# Side-chain edits in a minibinder against an alphaproteobacterial lysozyme

Target lysozyme: MIVSEEGLEFLVEEEGKEYKAYPDPGPSGYPWTIGVGHTGADVYPGLVWTDEQIREALINDAAVAGSIVNGHVTVPLTQSQFDALVSFVFNIGQGIPGQRDGFVWLRSGYHSTMLRKLNAGDYKGAADEFPKWANPPLPGLIRRRAKEREMFLRGIV

Starting 66-residue minibinder: MRYFSRAIVRRFQEAIQRLQDNPDLDDPETREEARATAEFAREVLGSDDPEDRENARAFLEWLAEQ

In silico complex, binder last:
């Protein structure tokens, strides 16, 4: 599956859009960010992007998140479910065993509860996992997880 | 303005992620990360945007519990 235009617009709304690279508040100032949440070796002080560059990077970054969803989810997804999971993976990442919790991997080395419930066909149970990924409870993160859960539940009867 | 608010949340989220990845506050590098991001959050408390202030306050409260 591929993220929809509505899914891309959702990412712009939730990540923001910046034409000029900005530094991290940490002591090194790195990583620098530009566009819609884009970081990487291609982002450096003084970089400025056009709308076309921002959109191309967003499509590519969303496709990476989409490939993680496609590679690990074994049950059918609606477009709105796929878009919600792409937004989640874009923000949280896939995780790193031993180091970082994410959509695929927990630090424990197990799959996330969201992924396990989803692959067991428990869509409602998977949806209820979204709010658990706003810790610490930044108001902006709480709101984003709620919107992602709402999008995921769209059309479930 | 609105885009700046989203960038503020993202900046706090990135800082939280690094601190959760390396949570040992006896580590000088972890302490400097915490100090620099706390200073940033205190600057954001002076923002004209109430959403920026709300997120900065929540970040500082979380950090104080670490």
């Amino acid at each position: 599956m591929i993220v929809s235009e509505e899914g891309l617009e959702f990412l712009v709304e939730e990540e923001g859009k910046e034409y000029k690279a900005y530094p991290d508040p940490g002591p090194s100032g790195y990583p620098w960010t530009i566009g819609v949440g884009h970081t990487g070796a291609d982002v450096y002080p003084g970089l400025v992007w056009t709308d076309e560059q921002i959109r191309e990077a967003l499509i590519n970054d969303a496709a990476v998140a989409g490939s993680i969803v496609n590679g690990h989810v074994t049950v059918p997804l609606t477009q709105s479910q796929f878009d919600a999971l792409v937004s989640f993976v874009f923000n949280i990442g896939q995780g790193i065993p031993g180091q970082r919790d994410g959509f695929v991997w927990l630090r424990s080395g197990y799959h996330s509860t969201m992924l396990r419930k989803l692959n067991a066909g428990d869509y409602k149970g998977a949806a209820d996992e979204f709010p658990k990924w706003a810790n610490p409870p930044l108001p902006g993160l709480i709101r984003r997880r709620a919107k992602e859960r709402e999008m995921f539940l769209r059309g479930i009867v | 303005m609105r885009y700046f608010s989203r960038a503020i949340v993202r900046r706090f989220q990135e800082a939280i992620q690094r601190l959760q990845d390396n949570p040992d506050l006896d580590d000088p590098e972890t302490r400097e990360e915490a100090r620099a991001t706390a200073e940033f959050a205190r600057e954001v408390l002076g923002s004209d945007d109430p959403e920026d202030r709300e997120n900065a306050r929540a970040f500082l409260e979380w950090l104080a519990e670490q």

In the starting model, binder helix 1 ran from target Glu13 and Glu15 past Asn91 to Arg100. Helix 2 lay against target Pro25 and Pro27, and helix 3 covered the nonpolar target stretch from Pro136 to Gly140.

All structures were computed, and every outcome is a prediction from the modelled interface rather than a measurement. Each variant was compared with the parent sequence, the best design up to that point. Edited positions belong to the binder.

## Phe4→Ile + Glu32→Gln

Phe4, in a loop, grazed target Glu18, and Glu32 in helix 2 rested on target Pro27. The modelled interaction got weaker. Both replacements kept those contacts, while binder Thr37 left target Pro25, a small change that did not clearly explain the decline.

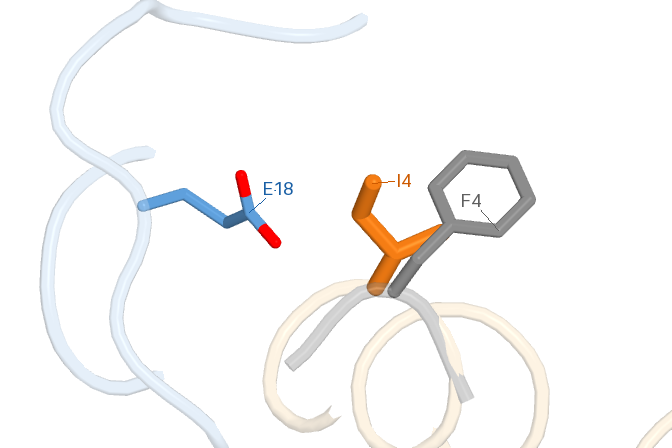
Phe4→Ile beside target Glu18, with the old side chain gray, the new one orange and target residues blue. Throughout, dashed lines are the polar contacts of just the one model drawn; the text counts only contacts that most of the models share.

## Asn55→Glu + Ala58→Val

In helix 3, Asn55 hydrogen-bonded to the backbone of target Gly140, and Ala58 touched target Leu138. This variant was expected to be a much stronger binder and became the parent sequence. Glu55 kept the bond and added packing on Leu138 and Pro139, while Val58 spanned target Pro136, Pro137 and Leu138. Binder Phe12 also reached Leu138. Fuller coverage of this nonpolar surface probably accounted for the gain.

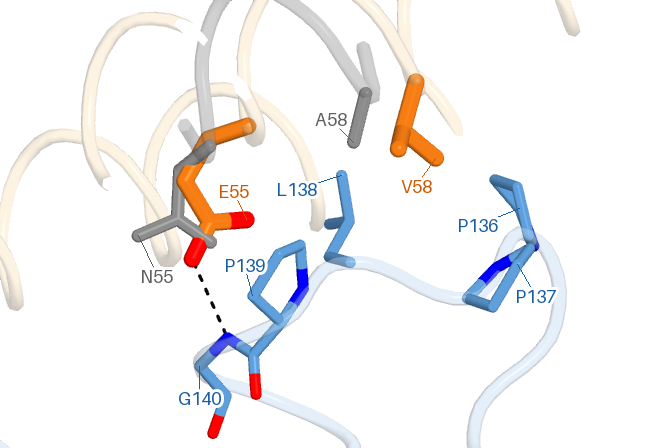
Asn55→Glu and Ala58→Val along target Pro136 to Gly140.

## Val9→Asn + Glu55→Gln

Val9 in helix 1 lay on target Gly140, whose backbone was bonded to Glu55. The pair was predicted to be harmful. Asn9 still met Gly140, but Gln55 retained only target Pro139. The lost bond, or a polar group replacing valine, may have been responsible.

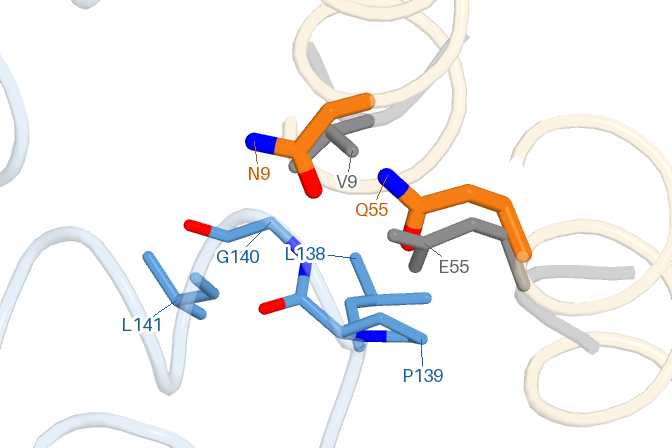
Val9→Asn and Glu55→Gln near target Leu138 to Leu141.

## Arg10→Trp + Gln17→His

In helix 1, Arg10 formed a salt bridge with target Glu15 and touched target Thr33 and Gly37, while Gln17 lay against target Arg100. The variant was inferior by the score. His17 stayed on Arg100, whereas Trp10 met only target Thr39, making the lost charge pair a plausible cause.

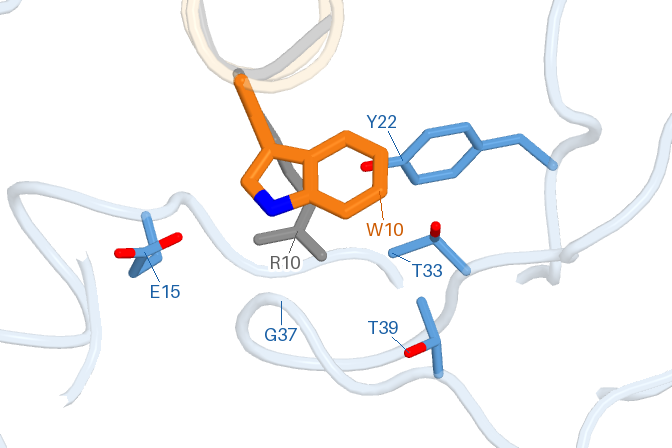
Arg10→Trp among target Glu15, Thr33, Gly37 and Thr39.

## Glu32→Arg + Glu55→Ala

Glu32 contacted target Pro27, and Glu55 engaged target Leu138 to Gly140. The modelled interaction became much weaker. Arg32 only brushed Pro27, and Ala55 kept Pro139 alone. Alanine has no side-chain group for the Gly140 bond, which probably contributed.

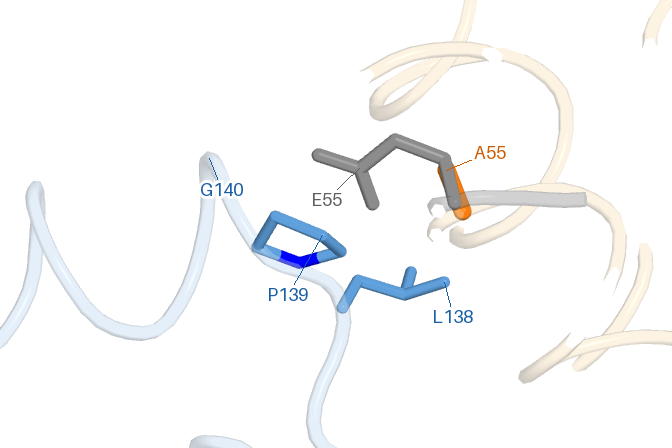
Glu55→Ala beside target Leu138, Pro139 and Gly140.

## Phe12→Val + Asp21→Ile

In helix 1, Phe12 covered target Leu138, and Asp21 paired with target Arg100. A much weaker binder was predicted. The pose shifted, leaving Val12 without a stable partner and Ile21 against target Ile92 and Trp133. These nonpolar contacts apparently could not replace the aromatic packing and the salt bridge.

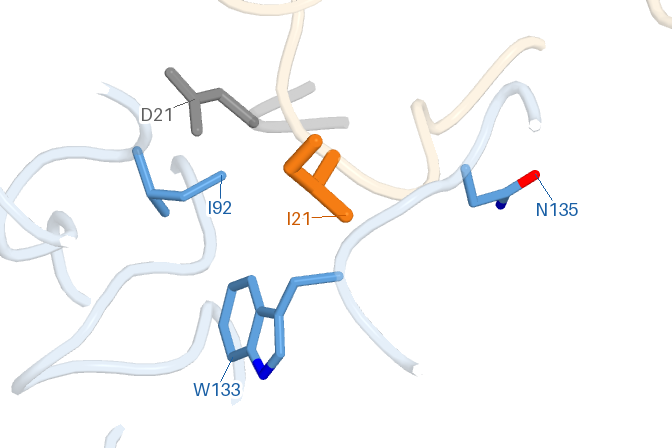
Asp21→Ile near target Ile92 and Trp133, with the old binder laid onto the new pose.

## Arg11→Trp + Glu55→Lys

Arg11 in helix 1 lay across target Tyr22 and Pro25 and bonded to the backbone of target Pro23. Glu55 held target Leu138 to Gly140. The edits were predicted to be very harmful, and no reliable binding mode emerged. Either the bulky ring or the charge reversal could have disrupted docking.

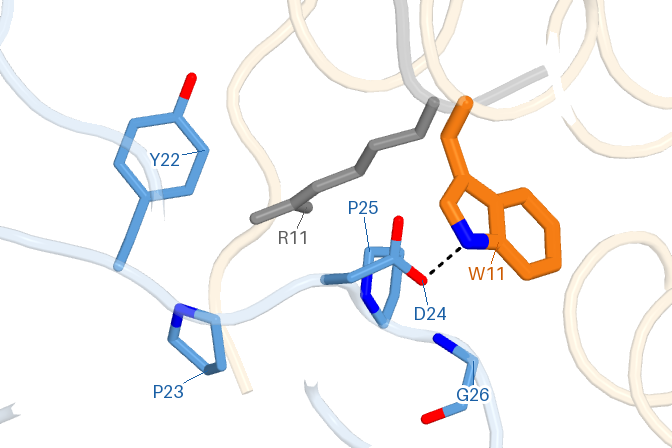
Arg11→Trp beside target Tyr22 to Gly26.

## Glu55→Lys + Val58→Tyr

Together, Glu55 and Val58 covered target Pro136 to Gly140. The variant was far inferior by the score, and the binder could not be placed with confidence. Lys55 was common to both unplaced variants, which cast suspicion on it, although tyrosine may also have been too large for position 58.

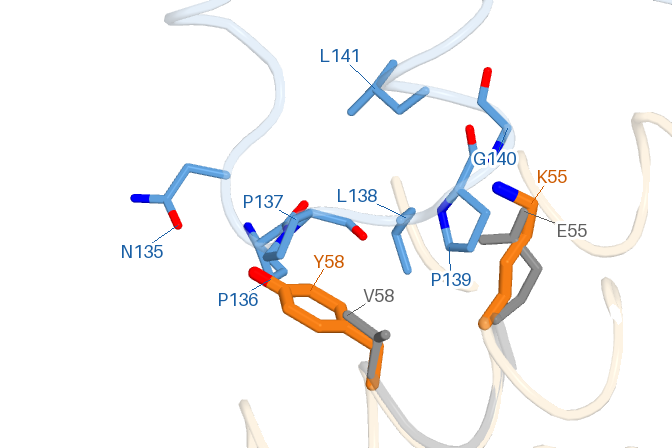
Glu55→Lys and Val58→Tyr near target Pro136 to Gly140, with the variant laid onto the earlier design's pose.

## Gln13→Glu + Gln17→Ile

Binder Gln13 in helix 1 hydrogen-bonded to target Asn91, and Gln17 leaned on target Arg100. The modelled interaction weakened sharply. Both contacts survived and binder Glu13 added target Leu141, although binder Phe12 left target Leu138. The contacts offered little explanation; partly burying a new charge is one possibility.

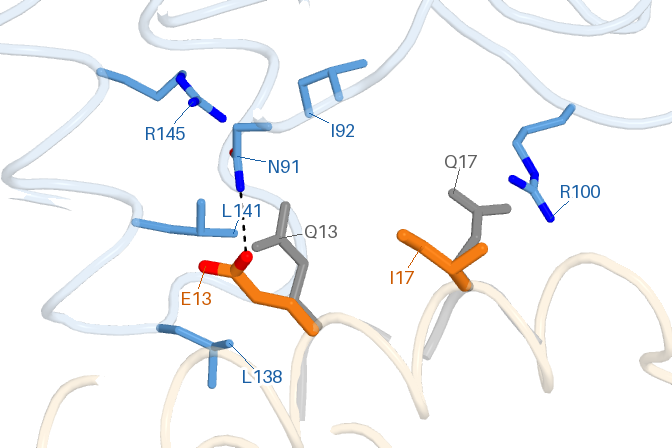
Gln13→Glu and Gln17→Ile near target Asn91, Arg100 and Leu141.

## Ala38→Gly + Glu55→Asn

Ala38 in helix 2 had no consistent target partner, while Glu55 contacted target Leu138 to Gly140. The edits were predicted to be harmless, but the parent sequence was kept. Asn55 lost Leu138 yet preserved the Gly140 bond, suggesting that this bond mattered more than the charge and that Val58 had supplied much of the earlier gain.

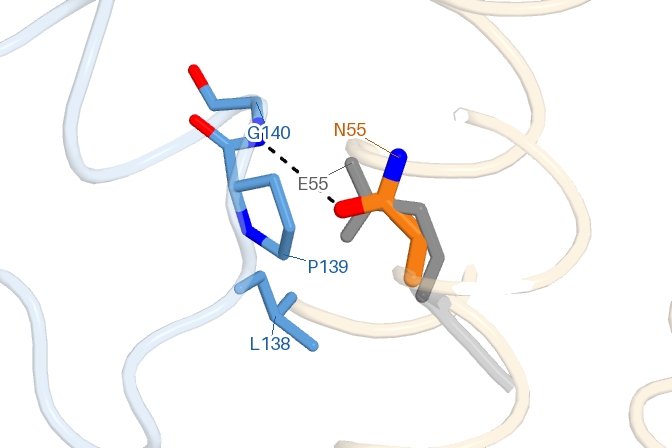
Glu55→Asn beside target Leu138, Pro139 and Gly140.

## Ala36→Leu + Phe59→Tyr

Ala36 in helix 2 sat on target Gly26 and Pro27, and Phe59 in helix 3 skimmed target Leu138. The modelled interaction was essentially unchanged. Leu36 touched only Pro27, and Tyr59 remained marginal, so both positions appeared to have room for the larger side chains.

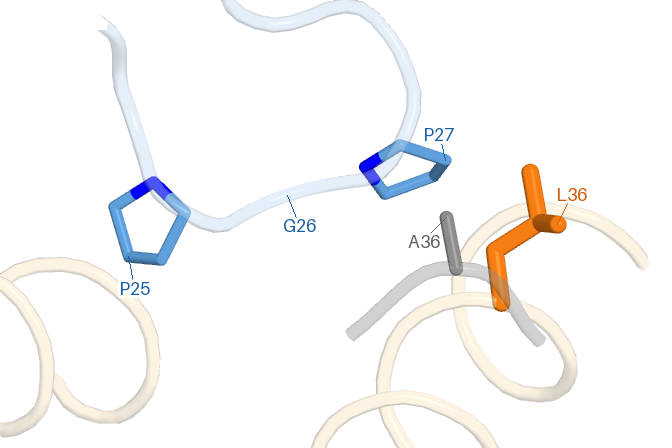
Ala36→Leu beside target Pro25, Gly26 and Pro27.

## Phe4→Leu + Gln17→Trp

Phe4 rested on target Glu18, and Gln17 on target Arg100. By the score, the variant was level with the parent sequence. Leu4 made only slight contact, while Trp17 touched both Arg100 and target Ile92. Position 17 could therefore apparently accommodate a large ring.

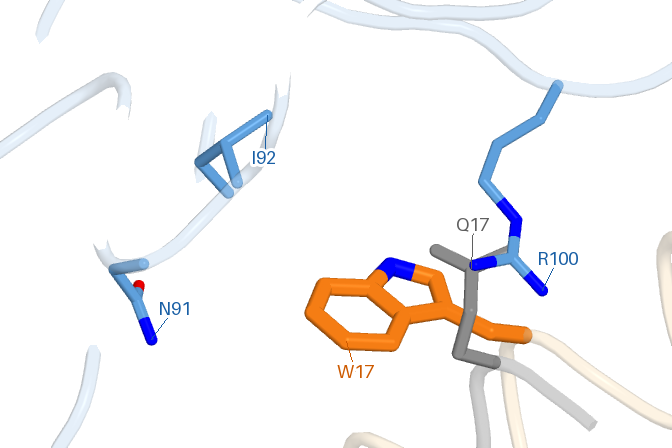
Gln17→Trp near target Asn91, Ile92 and Arg100.

## Arg18→Gln + Glu55→Trp

Arg18 in helix 1 formed a salt bridge with target Asp24, and Glu55 bonded to target Gly140. The variant was expected to be a far weaker binder, and its docking was unresolved. Crowding by tryptophan at position 55 and loss of the salt bridge were both possible causes.

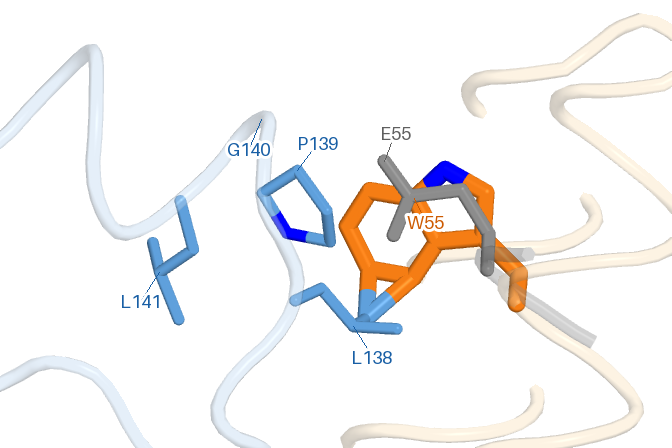
Glu55→Trp beside target Leu138 to Leu141.

## Gln20→Asn + Ala36→Ser

Gln20 in helix 1 made glancing contact with target Arg107, and Ala36 lay on target Gly26 and Pro27. The modelled interaction got stronger, and the variant became the parent sequence. Asn20 bonded to Arg107 through its own backbone, and Ser36 kept Pro27. Binder Tyr3, Val9 and Arg10 gained contacts with target Pro25, Leu141 and the Glu15 backbone, respectively, so the benefit may have come from better overall seating.

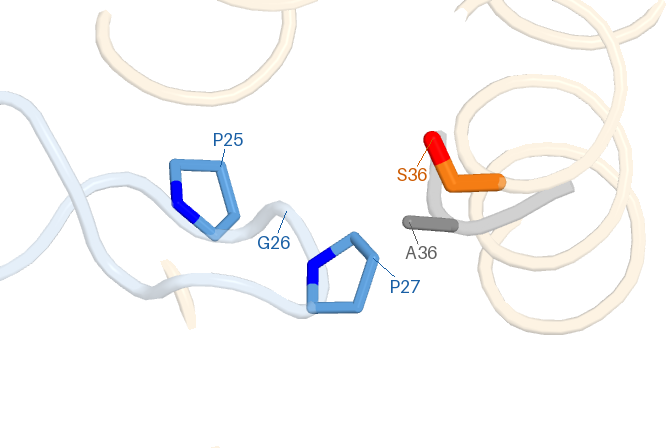
Ala36→Ser beside target Pro25, Gly26 and Pro27.

## Tyr3→Phe + Arg6→Ala

Tyr3, in a loop, packed against target Pro25 and bonded to its backbone. Arg6 in helix 1 bonded to the backbone of target Glu13 and touched target Glu15 and Gly16. The pair was predicted to be harmless and was not carried forward. Phe3 kept Pro25 and Ala6 kept Glu15, but both bonds disappeared, suggesting that they contributed little.

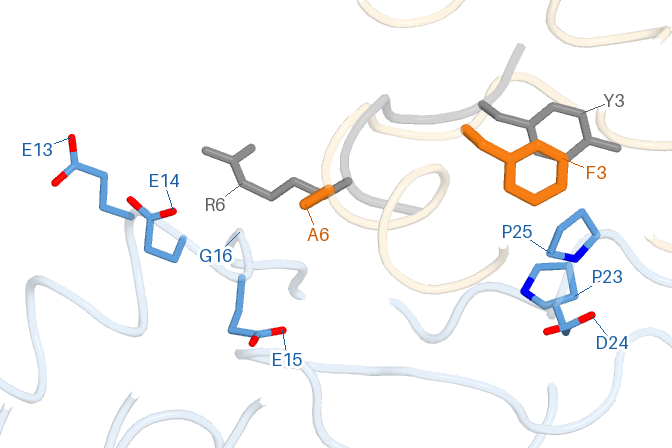
Tyr3→Phe and Arg6→Ala near target Glu13 to Gly16 and Pro25.

## Phe4→Ser + Ile16→Val

Phe4 contacted target Glu18 and Tyr22, and Ile16 in helix 1 contacted target Pro136 and Leu138. The variant was superior by the score and became the parent sequence. Ser4 only grazed Glu18, and Val16 kept just Pro136, but binder Tyr3 gained packing on Tyr22 and a bond to the target Pro23 backbone. Smaller side chains may have allowed this rearrangement, although neither edit was tested alone.

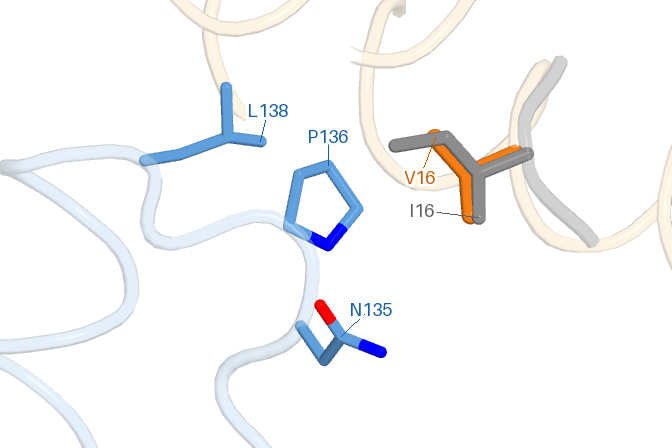
Ile16→Val near target Asn135, Pro136 and Leu138.

## Glu51→Tyr + Val58→Ala

Glu51 in helix 3 touched target Pro139 and formed a salt bridge with target Arg143, while Val58 spanned target Pro136 to Leu138. The modelled interaction got much weaker. Tyr51 scarcely reached Arg143, and Ala58 retained only Leu138. Losing both the charge pair and the proline packing probably loosened helix 3.

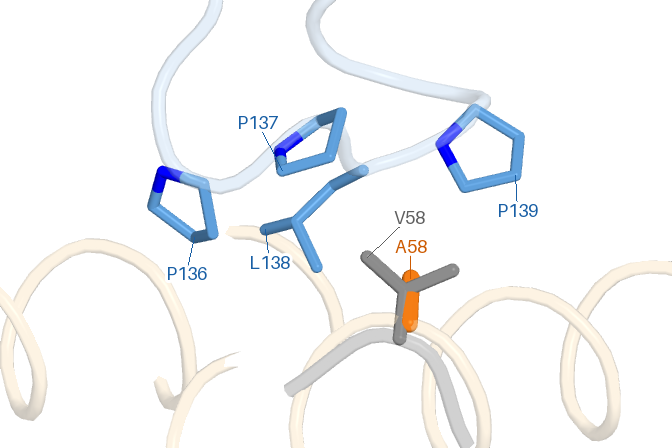
Val58→Ala beside target Pro136 to Pro139.

## Val9→Tyr + Gln17→Tyr

Val9 sat on target Gly140, and Gln17 in this parent sequence hydrogen-bonded to target Arg100 and the target Ile92 backbone. The edits were predicted to be strongly harmful. Tyr9 left Gly140 and only brushed target Arg143. Tyr17 bonded to target Asn91 and touched Ile92 but lost Arg100. Since tryptophan had been tolerated at position 17, bulk at position 9 was the likelier problem, though the lost bonds may have added to it.

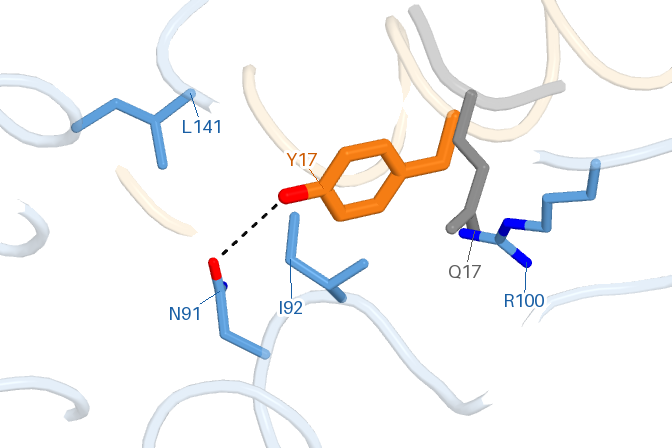
Gln17→Tyr among target Asn91, Ile92, Arg100 and Leu141.

## The best design and what the target favors

The best design carried Phe4→Ser + Ile16→Val + Gln20→Asn + Ala36→Ser + Asn55→Glu + Ala58→Val. It was expected to be a much stronger binder than the starting design, and its interface was modelled with confidence.

Final sequence: MRYSSRAIVRRFQEAVQRLNDNPDLDDPETREEARSTAEFAREVLGSDDPEDREEARVFLEWLAEQ

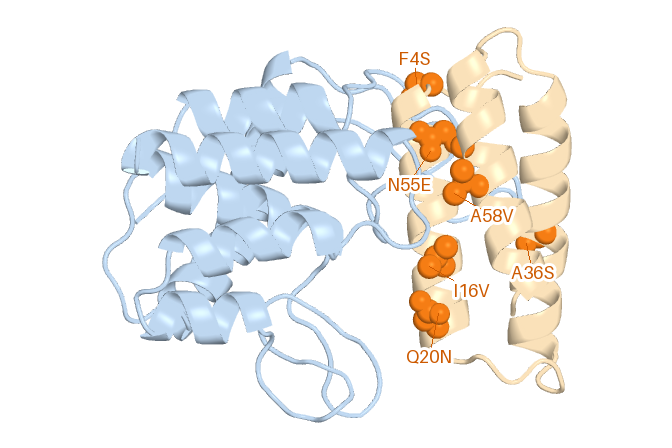
The final complex, with the target pale blue, the binder pale orange and the side chains that differ from the start shown as orange spheres.

Because edits came in pairs, the preferences at individual positions are inferred. The predictions most clearly favored close coverage of target Pro136 to Gly140. This meant a compact nonpolar side chain at binder position 58, with valine preferred to alanine or tyrosine, and glutamate or asparagine at 55 to bond to the Gly140 backbone. Binder Phe12 and the small Val9 completed the patch.

Around it, the predictions favored keeping complementary charges: binder Arg10 with target Glu15, Asp21 with target Arg100, and Glu51 with target Arg143. Neutral polar Gln13 and Gln17 suited target Asn91 and Arg100, and binder Arg11 suited the target loop from Tyr22 to Pro25. The smaller Ser4, Val16 and Asn20, along with Ser36, accompanied predicted gains, while positions 3, 6, 38 and 59 tolerated the changes tried.

The predictions argued against lysine at 55, large aromatic side chains at 9, 10, 11, 55 or 58, and giving up the salt bridges at 10, 21 or 51 for uncharged bulk.